# Fitting a nanobody to the surface of IacB

On the bacterial protein IacB, the nanobody studied here covers a helical patch with exposed phenylalanines, neighboring stretches of strand, and a loop that runs from a cluster of aspartates to a tryptophan. All structures and binding effects described here are computed predictions, not experimental findings.

Target sequence: MTTTQSAVPPNPTPAAGQPSTGPLRTLFCIGVTQDFFAADDALRATVAAAILPAFDRLGERFGVHVLGTLDDDQLMVGATTAWPWTSYILADVPDLQTASAVCGIVRDTPVGDSRLWRYLRIEARVGRPLFFGTN

Starting nanobody, numbered sequentially along the chain: EVQLVESGGGLVQPGGSLRLSCAASGFTFSRSFMGWFRQAPGQEREFVAAISSSGGSTDYSDSAEGRFTISRDNAKNTVYLQMNSLKPEDTGVYFCARLPHSLDDLLEQVWGQGTQVTVSS

Co-folded model of the target and the binder:
């Protein structure tokens, strides 16, 4: 696919497959692991305490702009066959390297004698704003 | 008060089958993720299977995948574990539990007495 730049307005939504001049709309999906399910109450409390500073001040630390967060602990509605994620952070990130660095939090955060990645998994869904449901 | 009461364990020969049941009370069962764990003597409890609140999604340990099926009946507040092709290494006490799927879920874990499964010739 080729993006033309000759027409006015010359800078519509960037075409797929081209370097973006704007931020990347990203959904960080965070879930728990089987080791989190197996953890006792004290260890789960330790994991919860580690999460707060690990994901604090994402704007200052990574240059992302958090648009919203969601914890799905109330009720899931709709049909799904995939194992659900626990938490979601919707953000605009400057580049793919930044998205990767945020995902790296789970490798970099100590919890007991291990790392956060033993108890949490994270992935990034990198895209663009939807063309519907915006108002 | 959260209560979980497991049943259906027993002695079975290798290759046999058992169906475990867990009756739940004291919490909103239909909003809760549920799981099964097992514990052999001298070992830590290990994860066996999990099921989402609707029953639409399941997860299994490597040792359970393909042999065990977790299911639930939200009208009866009951979760089940169908265990097929049982092996001696499946021997242990089986517990059900409410799974904390929210990251800030610090709910106290309550364990019942469990139900003994013994797989022996």
């Amino acid at each position: 696919m080729t993006t033309t730049q000759s027409a006015v307005p010359p800078n519509p939504t960037p075409a797929a497959g081209q370097p973006s001049t704007g931020p990347l709309r990203t959904l960080f999906c965070i879930g728990v692991t089987q080791d989190f399910f197996a953890a006792d109450d004290a260890l789960r409390a330790t994991v919860a305490a580690a999460i707060l500073p690990a994901f604090d001040r994402l704007g200052e630390r990574f240059g992302v702009h958090v648009l919203g967060t969601l914890d799905d602990d109330q009720l899931m509605v709709g049909a799904t066959t995939a194992w659900p994620w626990t938490s979601y952070i919707l953000a605009d990130v400057p580049d793919l390297q930044t998205a990767s660095a945020v995902c790296g939090i789970v490798r970099d955060t100590p919890v007991g004698d291990s790392r956060l990645w033993r108890y949490l998994r994270i992935e990034a869904r990198v895209g663009r704003p939807l063309f519907f449901g915006t108002n | 008060e959260v209560q979980l009461v497991e049943s259906g364990g027993g002695l079975v020969q290798p290759g046999g089958s058992l169906r475990l049941s867990c009756a739940a009370s004291g919490f909103t069962f239909s909003r809760s993720f549920m799981g099964w764990f097992r514990q052999a003597p001298g070992q830590e409890r290990e994860f066996v299977a999990a099921i989402s609140s609707s029953g639409g999604s399941t997860d299994y340990s490597d040792s359970a995948e393909g042999r065990f099926t977790i299911s639930r009946d939200n009208a009866k507040n009951t979760v089940y574990l169908q265990m097929n092709s049982l092996k001696p290494e499946d021997t242990g006490v089986y517990f059900c539990a409410r799974l904390p799927h929210s990251l800030d879920d610090l709910l106290e874990q309550v364990w019942g007495q469990g139900t003994q499964v013994t797989v022996s010739s």

The binder's framework residues F37 and F47 meet the target's own F37. Binder F33 in CDR1, with A50, S57 and D59 in CDR2, surrounds target W83, while CDR3 spans the helical patch and target D71, D73 and T86. This design is the first running best, and each variant is built from the running best of the moment.

## 1. L103R/Q109R

Against the target, the L103R/Q109R variant is predicted to perform far worse than the running best. Binder L103 originally rests against target T86 and S87, and Q109 against target R44, but the variant cannot be placed reliably. Burying a charge at 103 is a plausible cause, although the changes are not separated. Neither is kept.

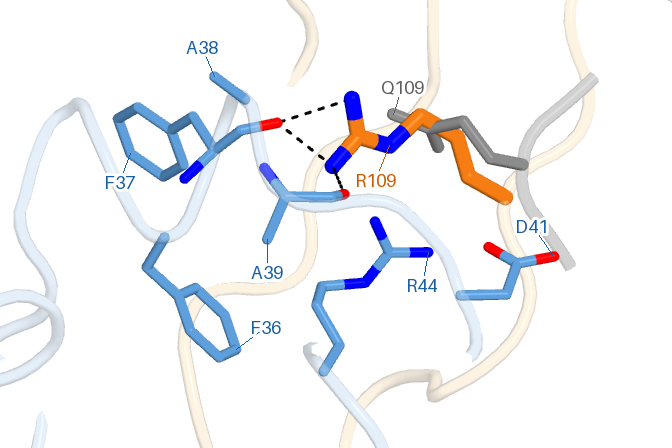
Q109R near target F37, D41 and R44, with the old side chain gray, the new one orange and target residues blue. Here and below, any dashes link polar atoms that lie close in one sampled model; the description keeps to bonds found in a majority of the models.

## 2. S52T/S102T/D104S

The S52T/S102T/D104S variant's predicted engagement with the target intensifies. Binder D104 sits close to the like charges of target D71 and D73, whereas S104 hydrogen-bonds to D71 through both backbone and side chain, probably replacing repulsion with attraction. Binder T52 lies against target W83 and P84, where serine only grazes W83. Binder T102 trades a hydrogen bond for contact along target D71 to D73, and Q109 gains a hydrogen bond to target R44. All three changes enter the running best and share the credit.

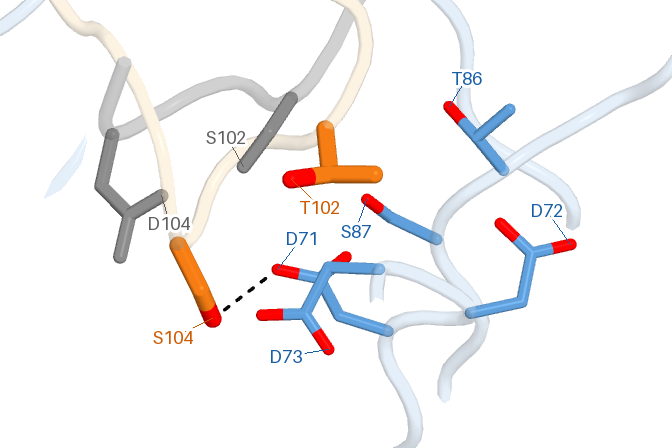
S102T and D104S beside target D71, D72 and D73.

## 3. T52Y/L99Y/T102S

By the model's reckoning, the T52Y/L99Y/T102S variant is a far weaker binder than the running best. No dependable binding mode emerges. Binder T52 already fits against target W83 and P84, and L99 against target F37, so tyrosines may overcrowd these sites. The changes are discarded.

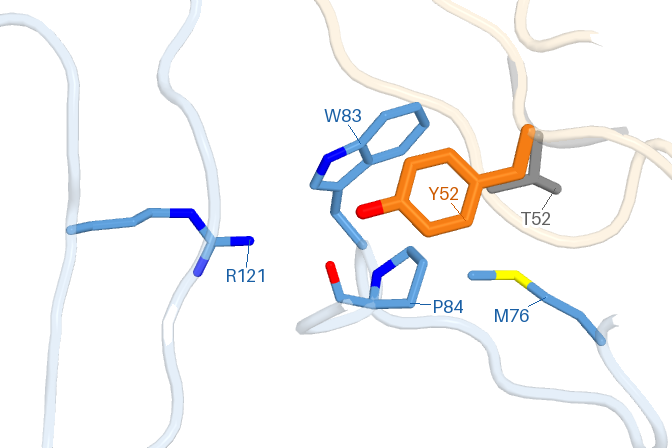
T52Y, laid onto the earlier pose, near target M76, W83 and P84.

## 4. S57K/L106F

With S57K/L106F, the binder is expected to bind the target much less readily. In the running best, which stays, S57 hydrogen-bonds to the backbone of target T80 and A82, and L106 touches target F36 and A48. The variant's placement is uncertain, perhaps because one or both sites lack room for a larger side chain.

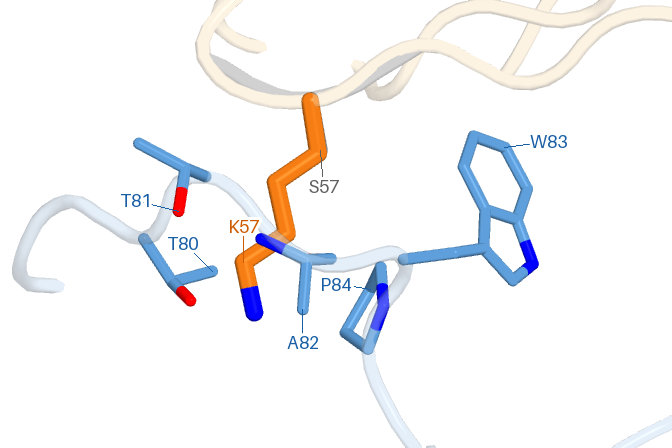
S57K, laid onto the earlier pose, beside target T80, A82 and W83.

## 5. H101L/S104Y

The H101L/S104Y variant is predicted to perform far worse than the running best. Binder H101 normally contacts target T86, and S104 hydrogen-bonds to target D71, but no credible complex forms with the replacements. Tyrosine probably cannot put its hydroxyl where serine does, though losing histidine may also matter. Both changes are dropped.

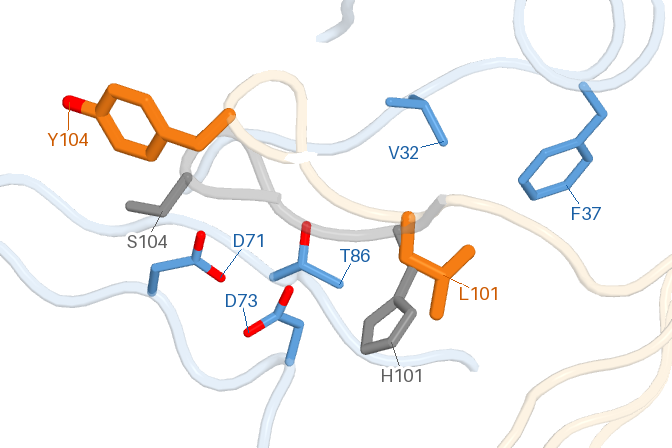
H101L and S104Y near target D71, D73 and T86.

## 6. S54N/S57A/Q109R

The S54N/S57A/Q109R variant's modelled engagement remains about steady. Binder N54 newly brushes target M76, G78 and T80, while A57 gives up serine's hydrogen bonds but lies against target A82 and W83. Binder R109 reaches the backbone of target A39, yet replaces a hydrogen bond to target R44 with a nearby like charge. Gains and losses may cancel, and the running best stands.

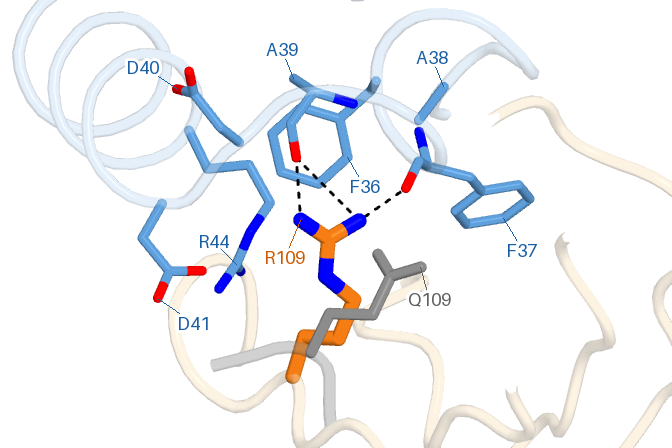
Q109R among target F37, A39 and R44.

## 7. R31K/D105N/E108D

By the model's reckoning, the R31K/D105N/E108D variant is a stronger binder than the running best. Binder K31 hydrogen-bonds to target Q74, where arginine leans on target L75, and binder L107 gains contact with target A48. Binder N105 only skims target D73, and position 108 makes no lasting contact before or after. Removing a negative charge near the target's aspartates may help, but no change is isolated. All three are carried forward.

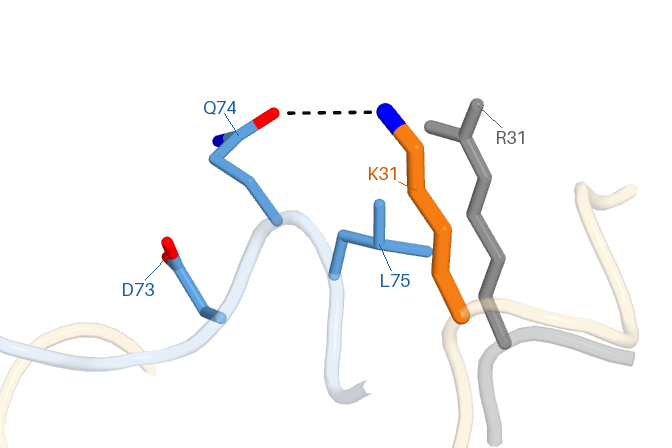
R31K beside target D73, Q74 and L75.

## 8. P100E/N105D

Carrying P100E/N105D, the binder is predicted to bind much less readily. Binder P100 sits against target F36 in the running best, while the variant finds no settled position. Since N105D restores a residue that earlier designs accommodate, suspicion falls on P100E, which puts charge beside an aromatic ring and may loosen CDR3. Neither is retained.

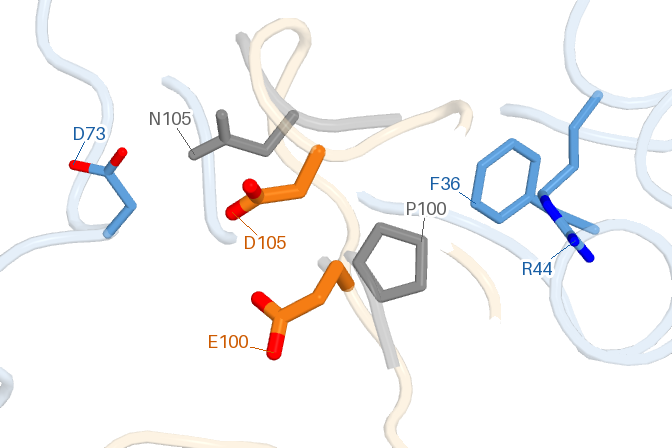
P100E and N105D with target F36, R44 and D73.

## 9. T52N/S57A/T102S

Against the target, the T52N/S57A/T102S variant is computed to perform on par with the running best. Binder N52 hydrogen-bonds to the backbone of target T80, and S102 to target D71. In return, binder position 57 loses its bond to target A82, L103 its bond to target S87, and F33 its contact with target P84. This apparently even exchange is not adopted.

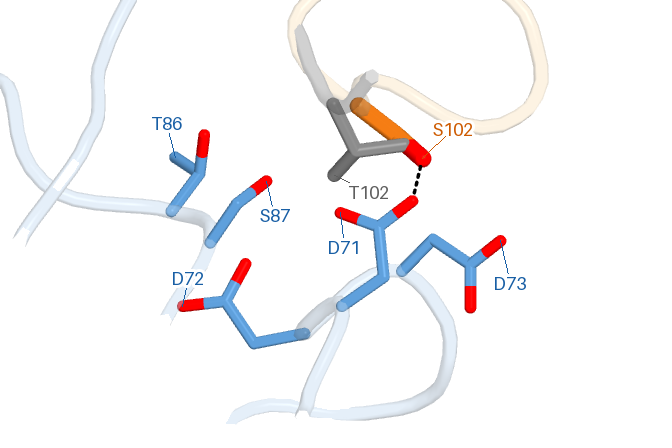
T102S near target D71, D73 and T86.

## 10. D59F/L99W

The D59F/L99W variant's predicted engagement fades sharply. Binder D59 hydrogen-bonds to target Q34, which phenylalanine cannot do, and tryptophan may be too large for L99's place against target F37. With no trustworthy structure for the variant, either explanation remains possible. The running best is unchanged.

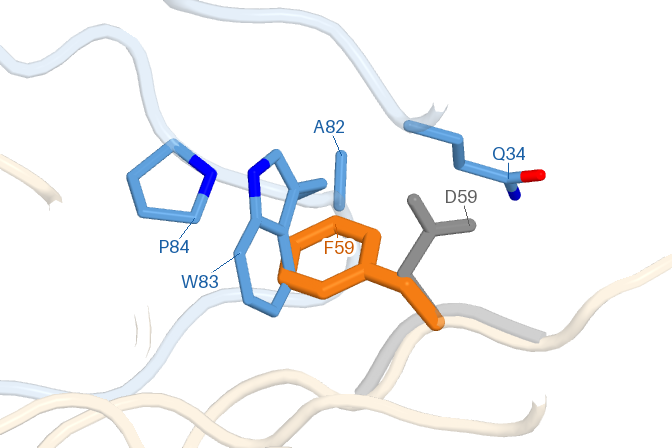
D59F, laid onto the earlier pose, near target Q34 and W83.

## 11. N105L/L106K

The model makes the N105L/L106K variant a far weaker binder than the running best. Binder L106 rests against target F36 and A48, but K106 finds no stable partner. The binder shifts, L105 takes up contact with target A48, and binder K31 and F33 lose target Q74 and T86, respectively. The nonpolar site probably disfavors lysine's charge. Both changes are set aside.

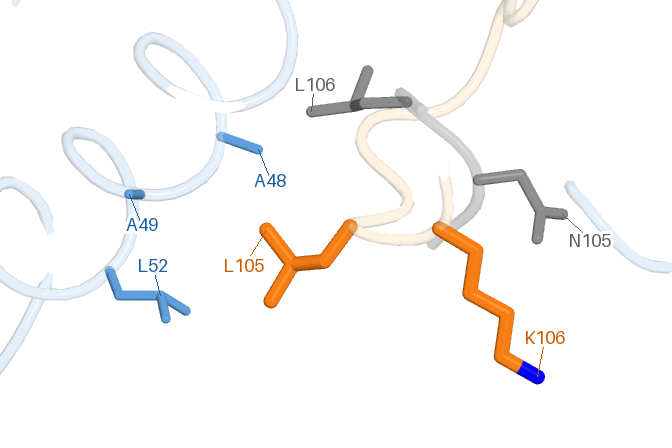
N105L and L106K near target A48, A49 and L52, with the old binder laid onto the new pose.

## 12. F33Y/S53V/H101R

With F33Y/S53V/H101R, the binder is expected to bind less readily. Binder R101 gains salt bridges to target D72 and D73, but Y33 lacks phenylalanine's contacts with target M76 and T86, and V53 loses a faint touch on M76. Binder K31 and L103 also lose hydrogen bonds to target Q74 and D71, respectively. The new charge pairs seem not to repay these losses, and nothing is kept.

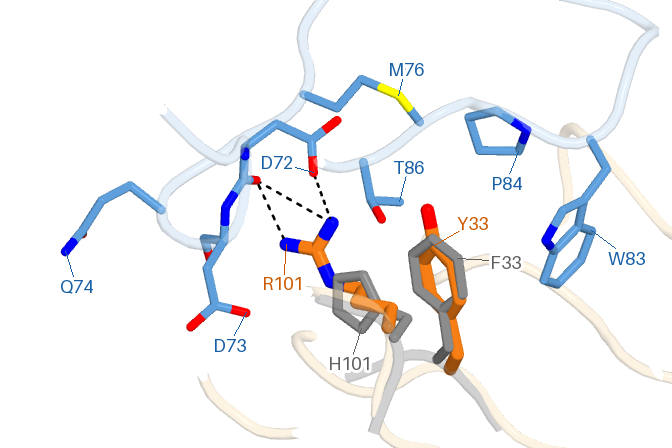
H101R and F33Y among target D72, D73, M76, W83 and T86.

## 13. K31R/T52Y/S53L

The K31R/T52Y/S53L variant is predicted to perform worse than the running best. Binder R31 still reaches target Q74, and L53, like serine, only grazes target M76. However, binder Y52 leaves target W83 and P84, and binder F33 loses both of them along with M76. A bulky ring at 52 probably disrupts this cluster, consistent with variant 3. The running best stays.

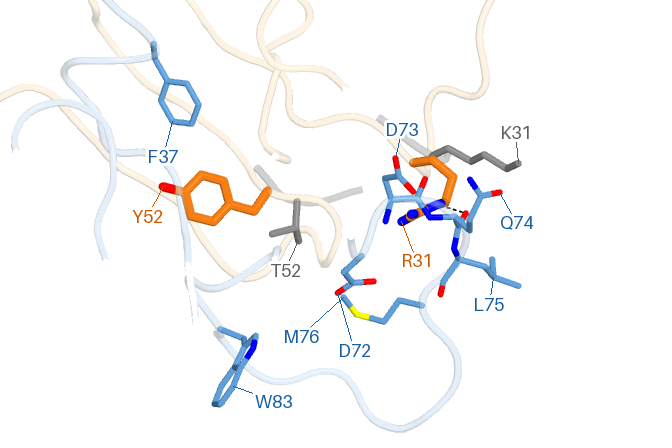
K31R and T52Y with target F37, Q74, M76 and W83.

## 14. S57F/L106I

The S57F/L106I variant's computed engagement fades. Binder F57 spreads along target T80 to W83 but forfeits serine's hydrogen bond to A82, while I106 keeps leucine's partners, target F36 and A48. The contacts do not clearly explain the decline, though bulk at 57 or altered branching at 106 could strain the fit. Neither change is kept.

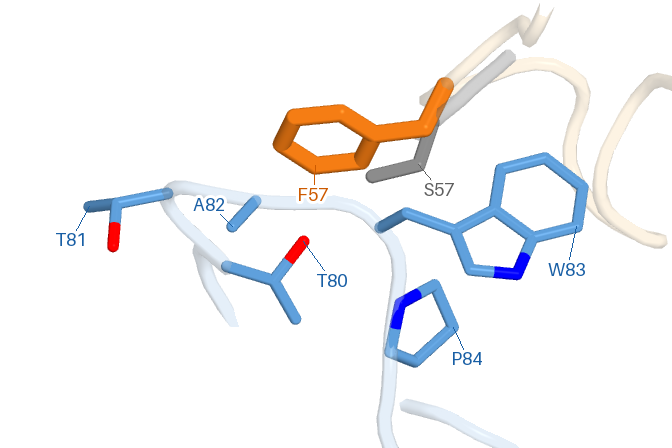
S57F along target T80, T81, A82 and W83.

## 15. S53L/S57A/Q109R

By the model's reckoning, the S53L/S57A/Q109R variant is about as good a binder as the running best. Binder L53 meets target L75 and M76, R109 forms a salt bridge with target D41, and the CDR3 backbone gains hydrogen bonds to target R44. Possibly offsetting this, R109 approaches R44's positive charge, binder A57 lacks serine's hydrogen bond, and F33 loses target P84. The changes are not carried forward.

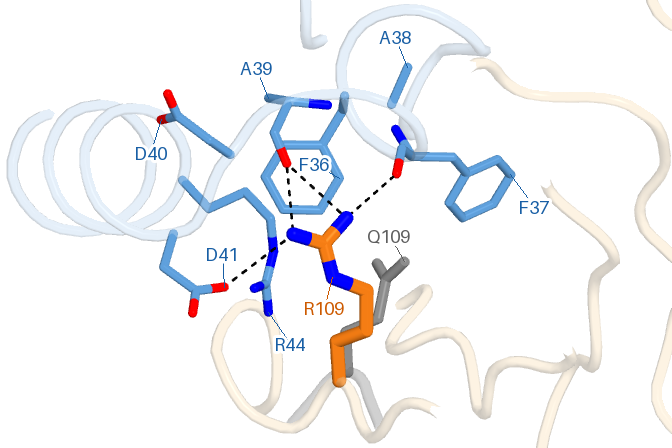
Q109R beside target A39, D41 and R44.

## 16. P100M/T102N/Q109Y

Bearing P100M/T102N/Q109Y, the binder is predicted to bind less readily. Binder M100 only brushes target F36, where proline fits closely; N102 loses threonine's contacts with target D72 and T86; and Y109 touches target F37 and R44 without glutamine's hydrogen bonds. Any of these losses could contribute, and the running best holds.

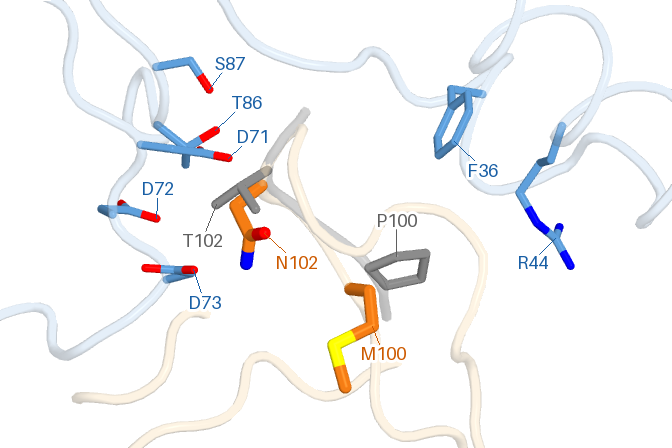
T102N and P100M near target F36, D71, D73 and T86.

## 17. K31R/T102S

Against the target, the K31R/T102S variant is modelled to perform on par with the running best. Binder R31 preserves the hydrogen bond to target Q74, while S102 retains only target D73 among threonine's partners. Both positions appear to tolerate conservative changes, but K31 and T102 remain.

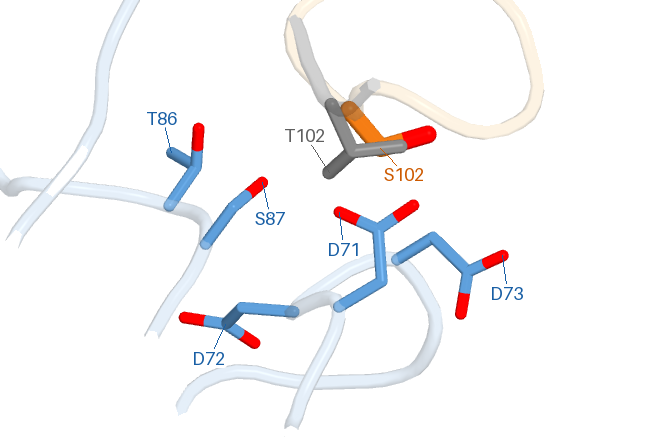
T102S beside target D71, D72, D73 and T86.

## 18. S54N/S57A

The S54N/S57A variant's predicted engagement intensifies. Binder N54 settles against target M76, which serine scarcely reaches, and A57 exchanges a hydrogen bond for close contact with target T80, A82 and W83. A snugger fit to this loop may explain the gain, and both changes are kept. The same pair brings no gain alongside Q109R in variant 6, hinting that arginine has a cost, although the parent designs differ.

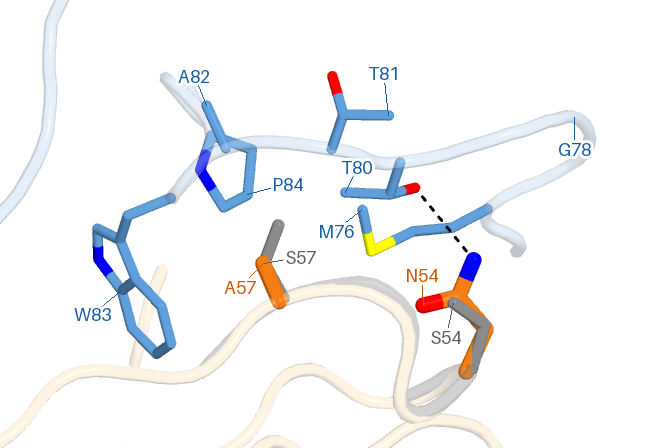
S57A and S54N against target M76, T80, A82 and W83.

## What IacB wants from a binder

The best design overall is variant 18, which carries R31K/S52T/S54N/S57A/S102T/D104S/D105N/E108D and is predicted to bind far better than the start.

Final sequence: EVQLVESGGGLVQPGGSLRLSCAASGFTFSKSFMGWFRQAPGQEREFVAAITSNGGATDYSDSAEGRFTISRDNAKNTVYLQMNSLKPEDTGVYFCARLPHTLSNLLDQVWGQGTQVTVSS

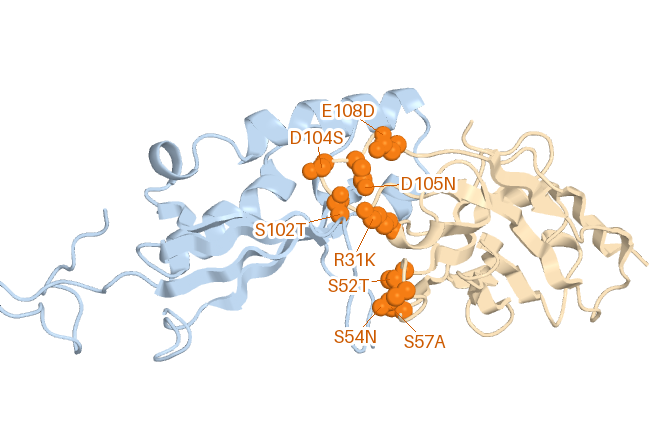
The whole final complex, with the target pale blue, the binder pale orange and side chains that differ from the start as orange spheres.

Around target M76, W83 and P84, the predictions favor binder F33 with compact neighbors: A50, T52, N54 and A57. Along target D71 to D73, they favor small, neutral hydrogen-bonding residues, binder T102 and S104, with lysine or arginine at 31 reaching target Q74.

Nonpolar side chains carry much of the remaining modelled interface. Binder F37, F47 and L99 cover target F37; P100 and L106 meet target F36; L107 meets target A48; and L103 lies among target I30, I51 and L120. Binder D59 and Q109 add hydrogen bonds to target Q34 and R44, respectively.

The predictions argue against bulky residues at binder positions 52, 57 and 99, charges at 100, 103 and 106, and an acid at 104. Because every variant combines changes, these preferences are inferences. Together they favor close fit and compatible charge over larger side chains or extra salt bridges.